# Mutating a minibinder against a cyclic nucleotide-binding domain-containing protein

The target was a cyclic nucleotide-binding domain-containing protein from Pseudazoarcus pumilus.

Target sequence: MLQPLIEFLCTHSPYSSVPPTQIAFLAKRLQSRYYARGQPVAADGGLCIVRRGRIALSASDATTLEAGATLLGPCQGIAATDTLCLELDADGFDALGRQAPDLARALADAGLPRSRPQQPD

Starting minibinder: MDELLRYLRRVLRSGGPDAAADLRRFVARLKRDGKVSDAFAEAADTALEDGMSPRQYVRSVRFYLRRNQ

Co-folded model of the target and the binder:
Amino acid sequence: MLQPLIEFLCTHSPYSSVPPTQIAFLAKRLQSRYYARGQPVAADGGLCIVRRGRIALSASDATTLEAGATLLGPCQGIAATDTLCLELDADGFDALGRQAPDLARALADAGLPRSRPQQPD
Amino acid sequence: MDELLRYLRRVLRSGGPDAAADLRRFVARLKRDGKVSDAFAEAADTALEDGMSPRQYVRSVRFYLRRNQ
């Protein structure tokens, strides 16, 4: 049953501004993954959404991601507590551009932790 | 912990429509008994609500328990 997941996404930026059919597309392709406190978490070319818990991005930078936050790849972090993530691999992320274009734009515009800014047009 | 793993395997082998509900009740019991953290139990409950398969759920429980040994 995907309804609670869709409701979760629709209440958090940037997903809250995206048509529900594109959120449903994402929800069907997300894979849940549990991380114990202290485990490495990596967005390897895709995305990782915190469903519950916290991810610390750097020991020297106290930046943490909490429920609803998205980590775009390539990026690494550590589960600061027992954490549940919703993950999309690189292939699934590439499919967003074709099959969920409003979602892909919303992710690009959101000011997420990023390694490469995208140029408009 | 061997008894826990045997129970989880039995639930997966049965594969009935109630497998997820059985796993939720099992994790709730572990929380009541102090064998898993509140955070783990809440994450597990959320994962099943989100549609995590019983097989993935069992994998997550086994991974957690190994880390806490």

Every structure and effect reported here was computed by a predictive model, not measured.

## Trial 1

G51V and F63Y altered a loop glycine that grazed target Met1 and a helix 4 phenylalanine that grazed target Gln39. Our model estimated that the pair diminished binding. No reliable pose emerged, which such faint contacts did not explain.

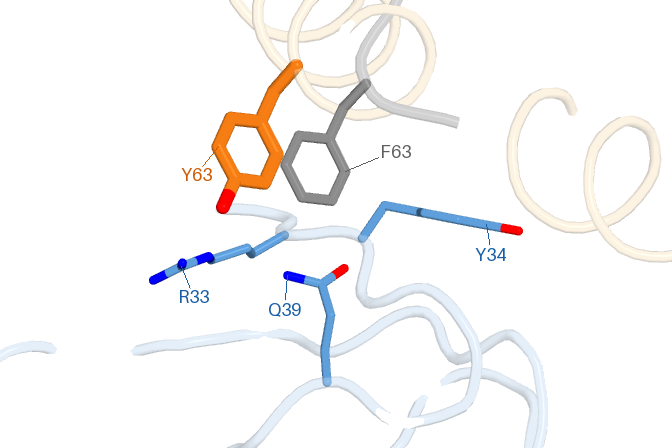
F63Y near target Arg33, Tyr34 and Gln39, with the old side chain gray, the new one orange and target residues blue. Only one of the repeated predictions is pictured each time, with dashes for its possible hydrogen bonds; a bond that most other predictions lack is treated as absent in the text.

## Trial 2

T46I and E49F fell in helix 3, where Thr46 packed against target Arg51, Arg52 and Leu84, and Glu49 brushed target Met1 and Pro4. Set against the working design, the variant showed inferior predicted binding. Its placement was uncertain; larger, greasier side chains may have suited the arginines poorly.

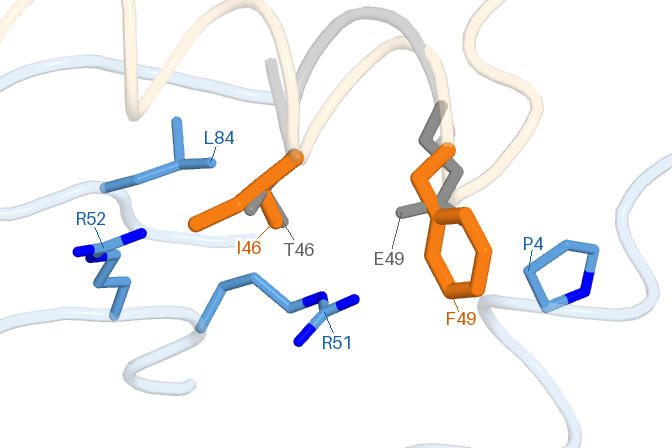
T46I and E49F with target Pro4, Arg51, Arg52 and Leu84.

## Trial 3

F40I, D50L, Y64V and R67W came together. Phe40 and Tyr64 lay against target Tyr34, Arg67 against target Ala36, and Asp50 touched target Leu5 and formed a salt bridge with target Arg51. With these mutations, predicted affinity slipped. The model could not place the variant confidently, perhaps because two aromatic rings and an acid were gone.

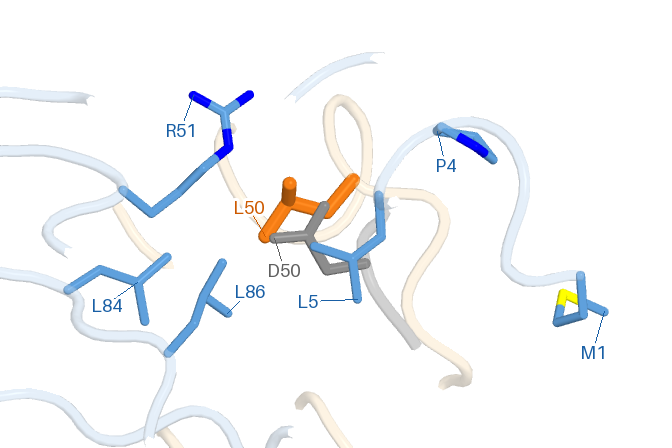
D50L with nearby target residues, including Leu5, Arg51 and Leu86.

## Trial 4

A39K, A43F, D50N and M52G replaced residues touching target Asp82, Tyr34, Arg51 and Ser32, respectively. Our model estimated that they weakened binding. No dependable pose resulted. Asparagine keeps aspartate's shape without its charge, so a lost salt bridge was one possible cause.

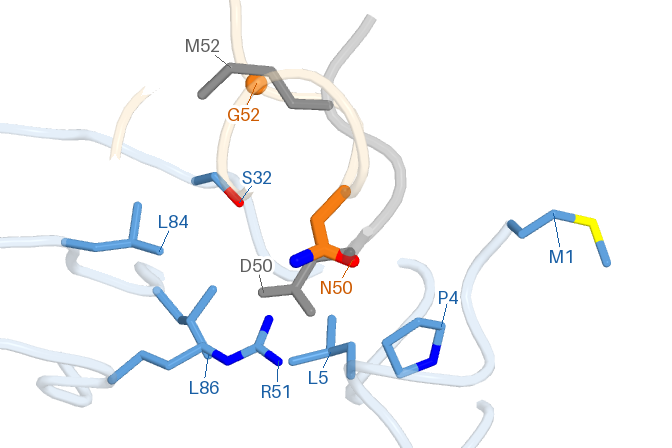
D50N and M52G near target Leu5, Ser32 and Arg51.

## Trial 5

E42H, G51D, S60P and Y64F changed Glu42, which paired with target Arg52; Gly51, which skimmed target Met1; and Ser60 and Tyr64, both beside target Tyr34. Compared with the working design, predicted binding was poorer. The pose was unresolved; losing the acid at 42 or putting proline into helix 4 could have contributed.

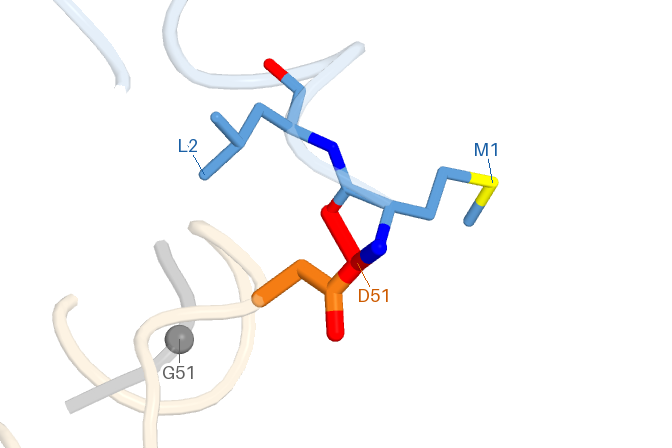
G51D beside target Met1 and Leu2.

## Trial 6

D50Q and Y64W replaced the binder's partner for target Arg51 and a ring resting on target Tyr34. Where both were made, modelled affinity fell. No trustworthy pose remained. Glutamine cannot form a salt bridge, and tryptophan may have fitted poorly.

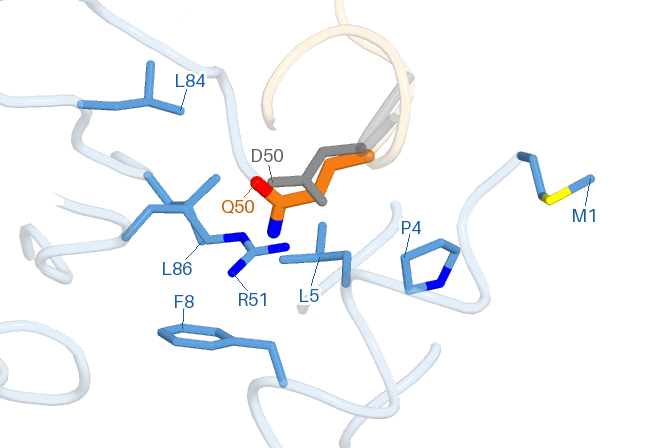
D50Q laid onto the earlier design's pose, near target Leu5, Arg51 and Leu86.

## Trial 7

S37R, F40Y, E42I and F63P altered a loop serine hydrogen-bonded to target Asp82, plus residues meeting target Tyr34, Arg52 and Gln39, respectively. Our model estimated that the set reduced binding. It gave no convincing pose. A helical proline and a missing acid were again plausible culprits.

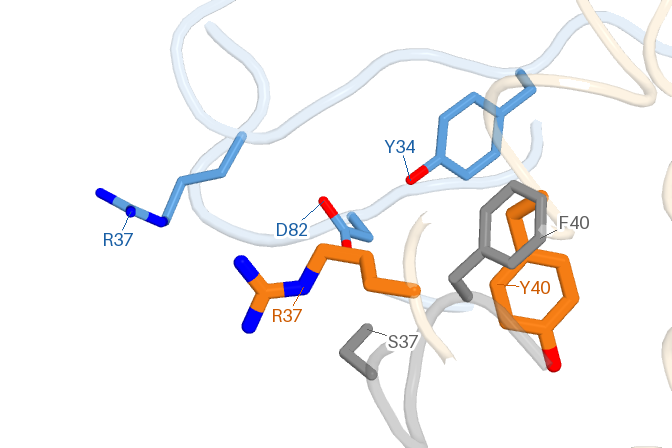
S37R and F40Y laid onto the earlier design's pose, with target Tyr34, Arg37 and Asp82.

## Trial 8

A39Q and A43I enlarged two helix 3 alanines, which touched target Asp82 and Tyr34, respectively. Against the working design, the variant's predicted binding was far superior, and it became the new working design.

Ile43 packed against target Arg52, Asp82, Thr83 and Leu84, while binder Gln39 only grazed target Gly53, Thr81 and Asp82. Elsewhere, Thr46 gained a hydrogen bond to target Arg52, Phe63 settled onto target Tyr34 and Ala36, and Ser37 lost its hydrogen bond. Isoleucine probably filled space that alanine had left empty, although neither mutation was tested alone.

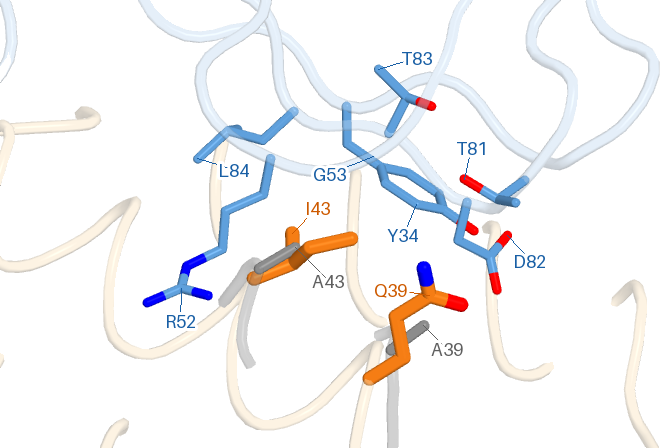
A43I and A39Q with target Tyr34, Arg52, Asp82, Thr83 and Leu84.

## Trial 9

Q39P, E42D, D50Q and F63V changed the glutamine near target Asp82, the acids paired with target Arg52 and Arg51, and the ring on target Tyr34, Ala36 and Gln39. With these mutations, predicted affinity dropped sharply.

Asp42 kept its salt bridge, but Gln50 retained only target Leu5 and Val63 only target Tyr34. Pro39 made no steady contact, and Ile43 lost target Leu84. The missing charge pair and thinner packing likely both mattered.

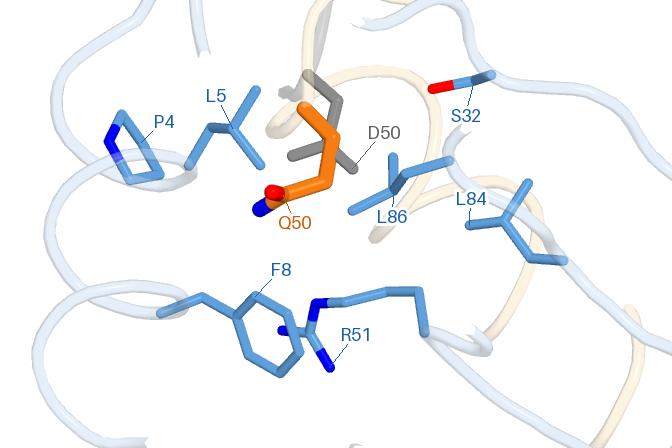
D50Q among target residues including Leu5, Ser32 and Arg51.

## Trial 10

E42H and I43Y replaced the acid paired with target Arg52 and the isoleucine nestled against target Arg52, Asp82, Thr83 and Leu84. Our model estimated that they greatly diminished binding.

His42 offered a hydrogen bond in place of the salt bridge. Tyr43 missed target Leu84, and Phe63 lost its packing on target Tyr34 and Ala36. The bulky tyrosine may have wedged the surfaces apart.

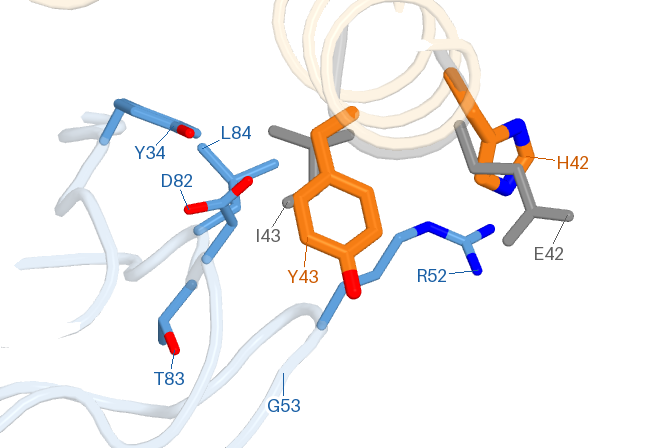
I43Y and E42H with target Tyr34, Arg52, Asp82 and Leu84.

## Trial 11

F40W and Y64M changed rings on target Tyr34, while M52H and Q56N changed residues beside target Ser32. Beside the working design, the variant's predicted binding was much worse. It could not be positioned reliably; disturbed packing around target Tyr34 was one possible reason.

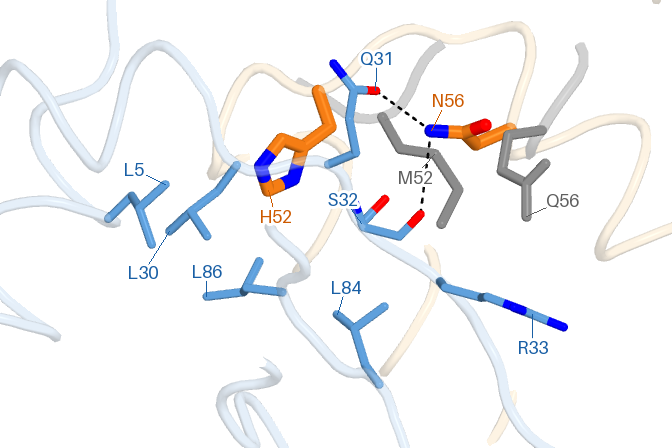
M52H and Q56N near target Gln31, Ser32 and Arg33.

## Trial 12

K31H, E42D, T46A and F63L were combined. Lys31 had no steady target contact, Glu42 paired with target Arg52, Thr46 touched target Arg51, Arg52 and Leu84, and Phe63 covered target Tyr34, Ala36 and Gln39. Where these were made, predicted affinity climbed, and the variant became the working design.

His31 stayed off the target, Asp42 kept the salt bridge, and Leu63 retained target Tyr34 and Ala36. Ala46 still touched both arginines but gave up target Leu84 and the hydrogen bond to target Arg52. Glu49 gained contact with target Pro4 and a salt bridge to target Arg51. Smaller side chains may have let helix 3 seat better.

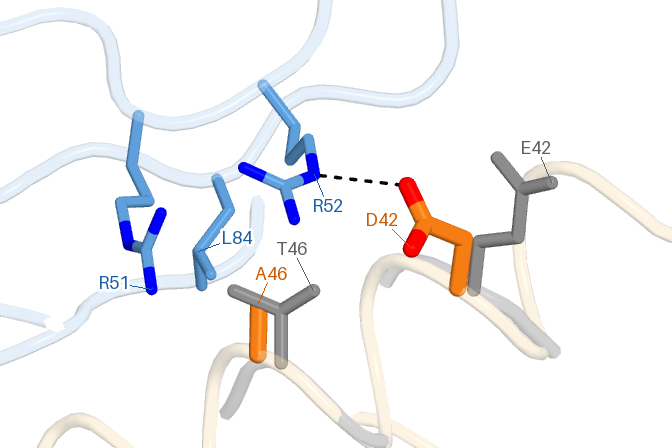
T46A and E42D with target Arg51, Arg52 and Leu84.

## Trial 13

A47N, D50E, S60G and Y64F followed. Ala47 touched target Leu84, and Ser60 and Tyr64 touched target Tyr34. Asp50 paired with target Arg51, hydrogen-bonded to target Ser32 and packed against target Leu5 and Leu86. Our model estimated that binding weakened greatly. The pose became uncertain even though glutamate preserved the charge. Its extra length, crowding at 47 or a helix loosened by glycine could have been responsible.

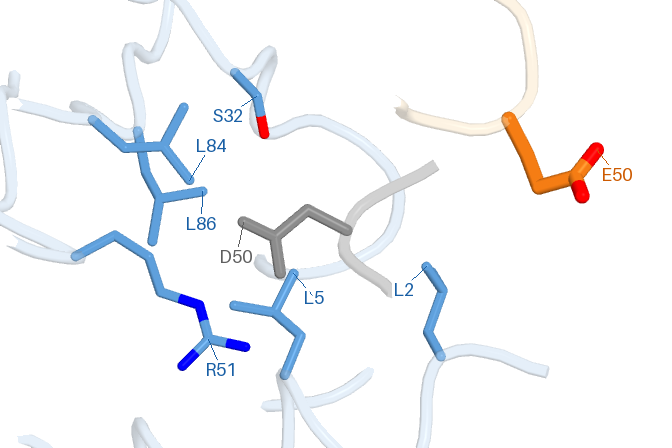
D50E laid onto the earlier design's pose, near target Ser32, Arg51 and Leu86.

## Trial 14

F40N, E49Q, M52T and Y64F altered both rings on target Tyr34, an acid paired with target Arg51, and the methionine on target Ser32. Set against the working design, predicted binding was far inferior.

The binder shifted. Asn40 barely reached target Tyr34, Gln49 lost the salt bridge, and Phe64 traded target Asp82 for Ala36. Thr52 hydrogen-bonded to target Ser32, but Leu63 and Arg67 left target Ala36, and Asp50 left target Leu86. Removing the ring at 40 may have unseated the interface.

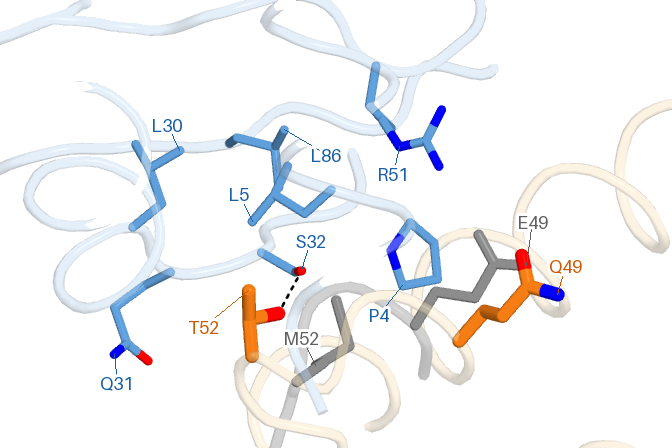
M52T and E49Q near target Pro4, Ser32 and Arg51.

## Trial 15

A20V and L23A in helix 2, with A41L and D45N in helix 3, changed residues lacking steady target contacts. With these mutations, predicted affinity rose, and the variant became the working design. The new residues also stayed off the target, so contacts did not explain the gain. The binder's own packing may have improved.

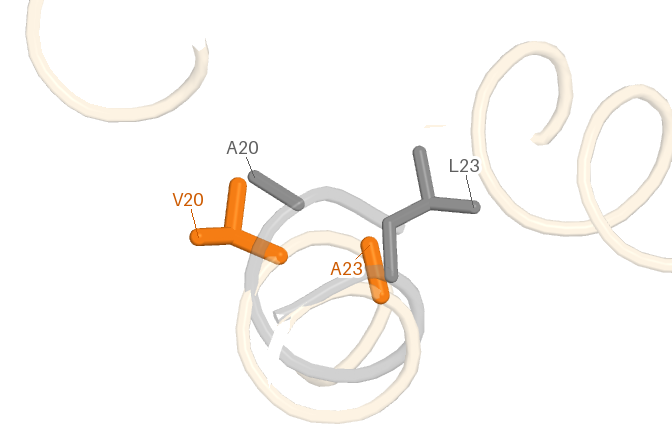
A20V and L23A, with the old binder laid onto the new pose and no target residue close enough to draw.

## Trial 16

R29E and E49D changed a helix 2 arginine away from the interface and the glutamate paired with target Arg51. Our model estimated that binding was essentially unchanged, and the working design was retained. Glu29 made no steady contact, while Asp49 touched target Pro4 without a salt bridge. That bridge seemed dispensable, perhaps because Asp50 also served target Arg51.

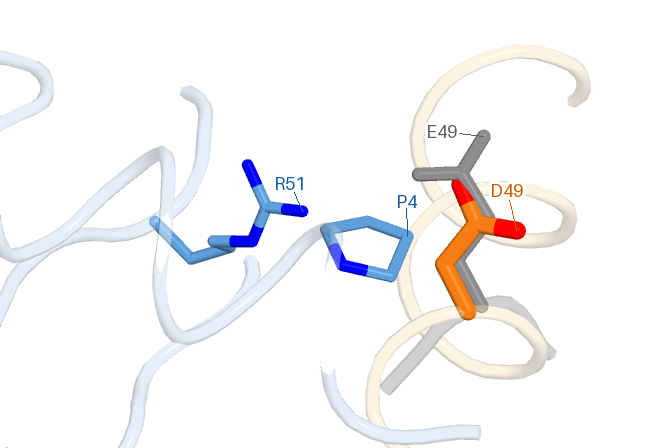
E49D with target Pro4 and Arg51.

## Trial 17

Q39K and R59M replaced a glutamine now hydrogen-bonded to target Thr81 and the backbone of target Asp82, and an arginine close to the like-charged target Arg33. Predicted binding was indistinguishable from that of the working design, which was kept. Lys39 only brushed the target, and Met59 had no steady contact. Lost hydrogen bonds and relieved repulsion may have cancelled, or both mattered little.

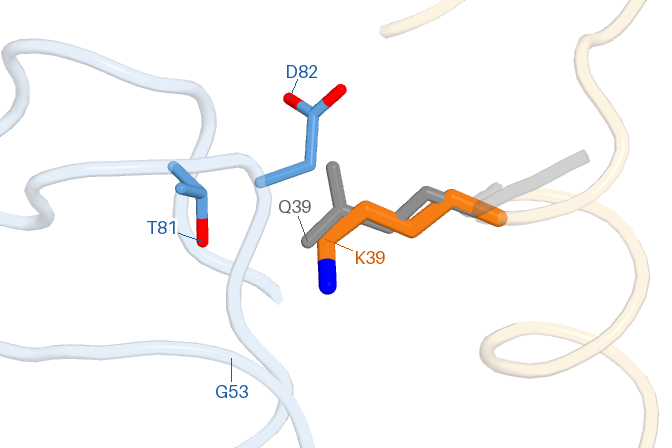
Q39K with target Gly53, Thr81 and Asp82.

## Trial 18

F40L, A47G, D50M and L63M changed residues touching target Tyr34, Leu84, Arg51 and Ala36, respectively. Where they were made, predicted affinity fell steeply. No credible pose emerged, plausibly reflecting the lost ring at 40, methyl at 47 and charge at 50.

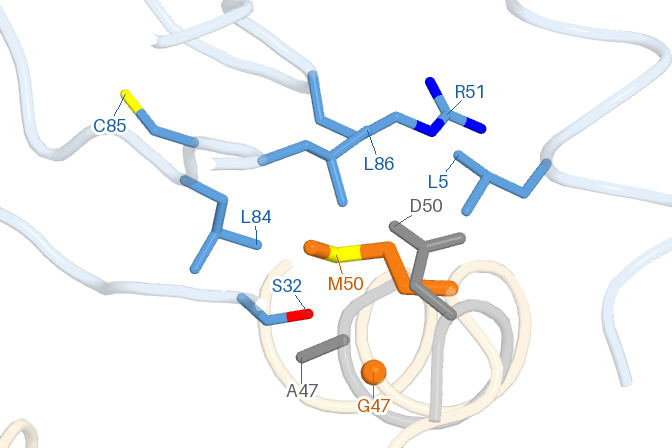
D50M and A47G near target Arg51, Leu84 and Leu86.

## Trial 19

Q39A, I43T, A47D and D50G altered the glutamine bonded to target Thr81 and Asp82, two residues packed on target Leu84, and the aspartate paired with target Arg51. Our model estimated that they severely diminished binding. The pose was unreliable. Polar groups against a leucine and a deleted salt bridge were likely liabilities.

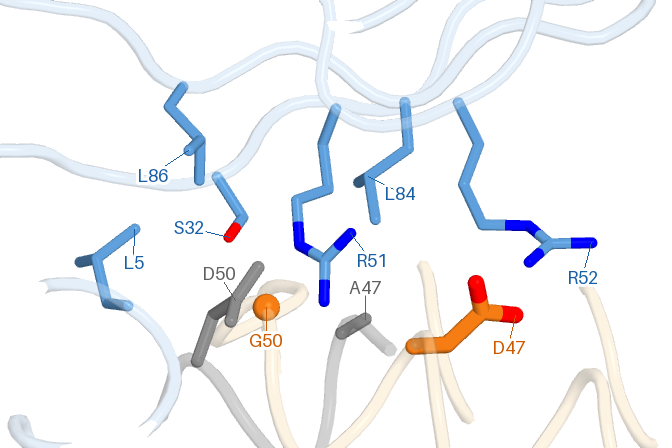
D50G and A47D near target Arg51, Arg52 and Leu84.

## The final design

The best design came from trial 15 and also carried the mutations of trials 8 and 12. Its predicted binding was far better than the starting design's, and its interface was modelled with confidence.

Final minibinder: MDELLRYLRRVLRSGGPDAVADARRFVARLHRDGKVSDQFLDIANAALEDGMSPRQYVRSVRLYLRRNQ

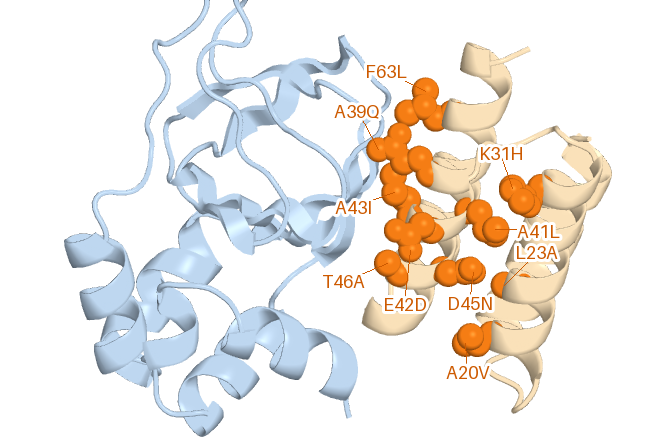
The final complex, with the target pale blue, the binder pale orange and side chains that differ from the start as orange spheres.

## What the predictions favored

Mutations always came in groups, so these preferences were inferred. Along binder helix 3, the predictions favored isoleucine at 43, packed among target Tyr34, Arg52, Asp82, Thr83 and Leu84, and small alanines at 46 and 47. They also favored acids facing the target's arginines: aspartate or glutamate at 42 for Arg52, and aspartate at 50 for Arg51. Every variant that replaced Asp50 fared worse.

Around target Tyr34 and Ala36, the favored binder residues were Phe40, Ser60, Leu63, Tyr64 and Arg67, with Met52 nearby on target Ser32. Binder positions 39, 49 and 59 appeared more forgiving.

The predictions argued against aromatics or threonine at 43, polar residues at 47, neutral residues at 42 or 50, replacing the rings at 40 and 64, and proline or glycine in the contacting helices.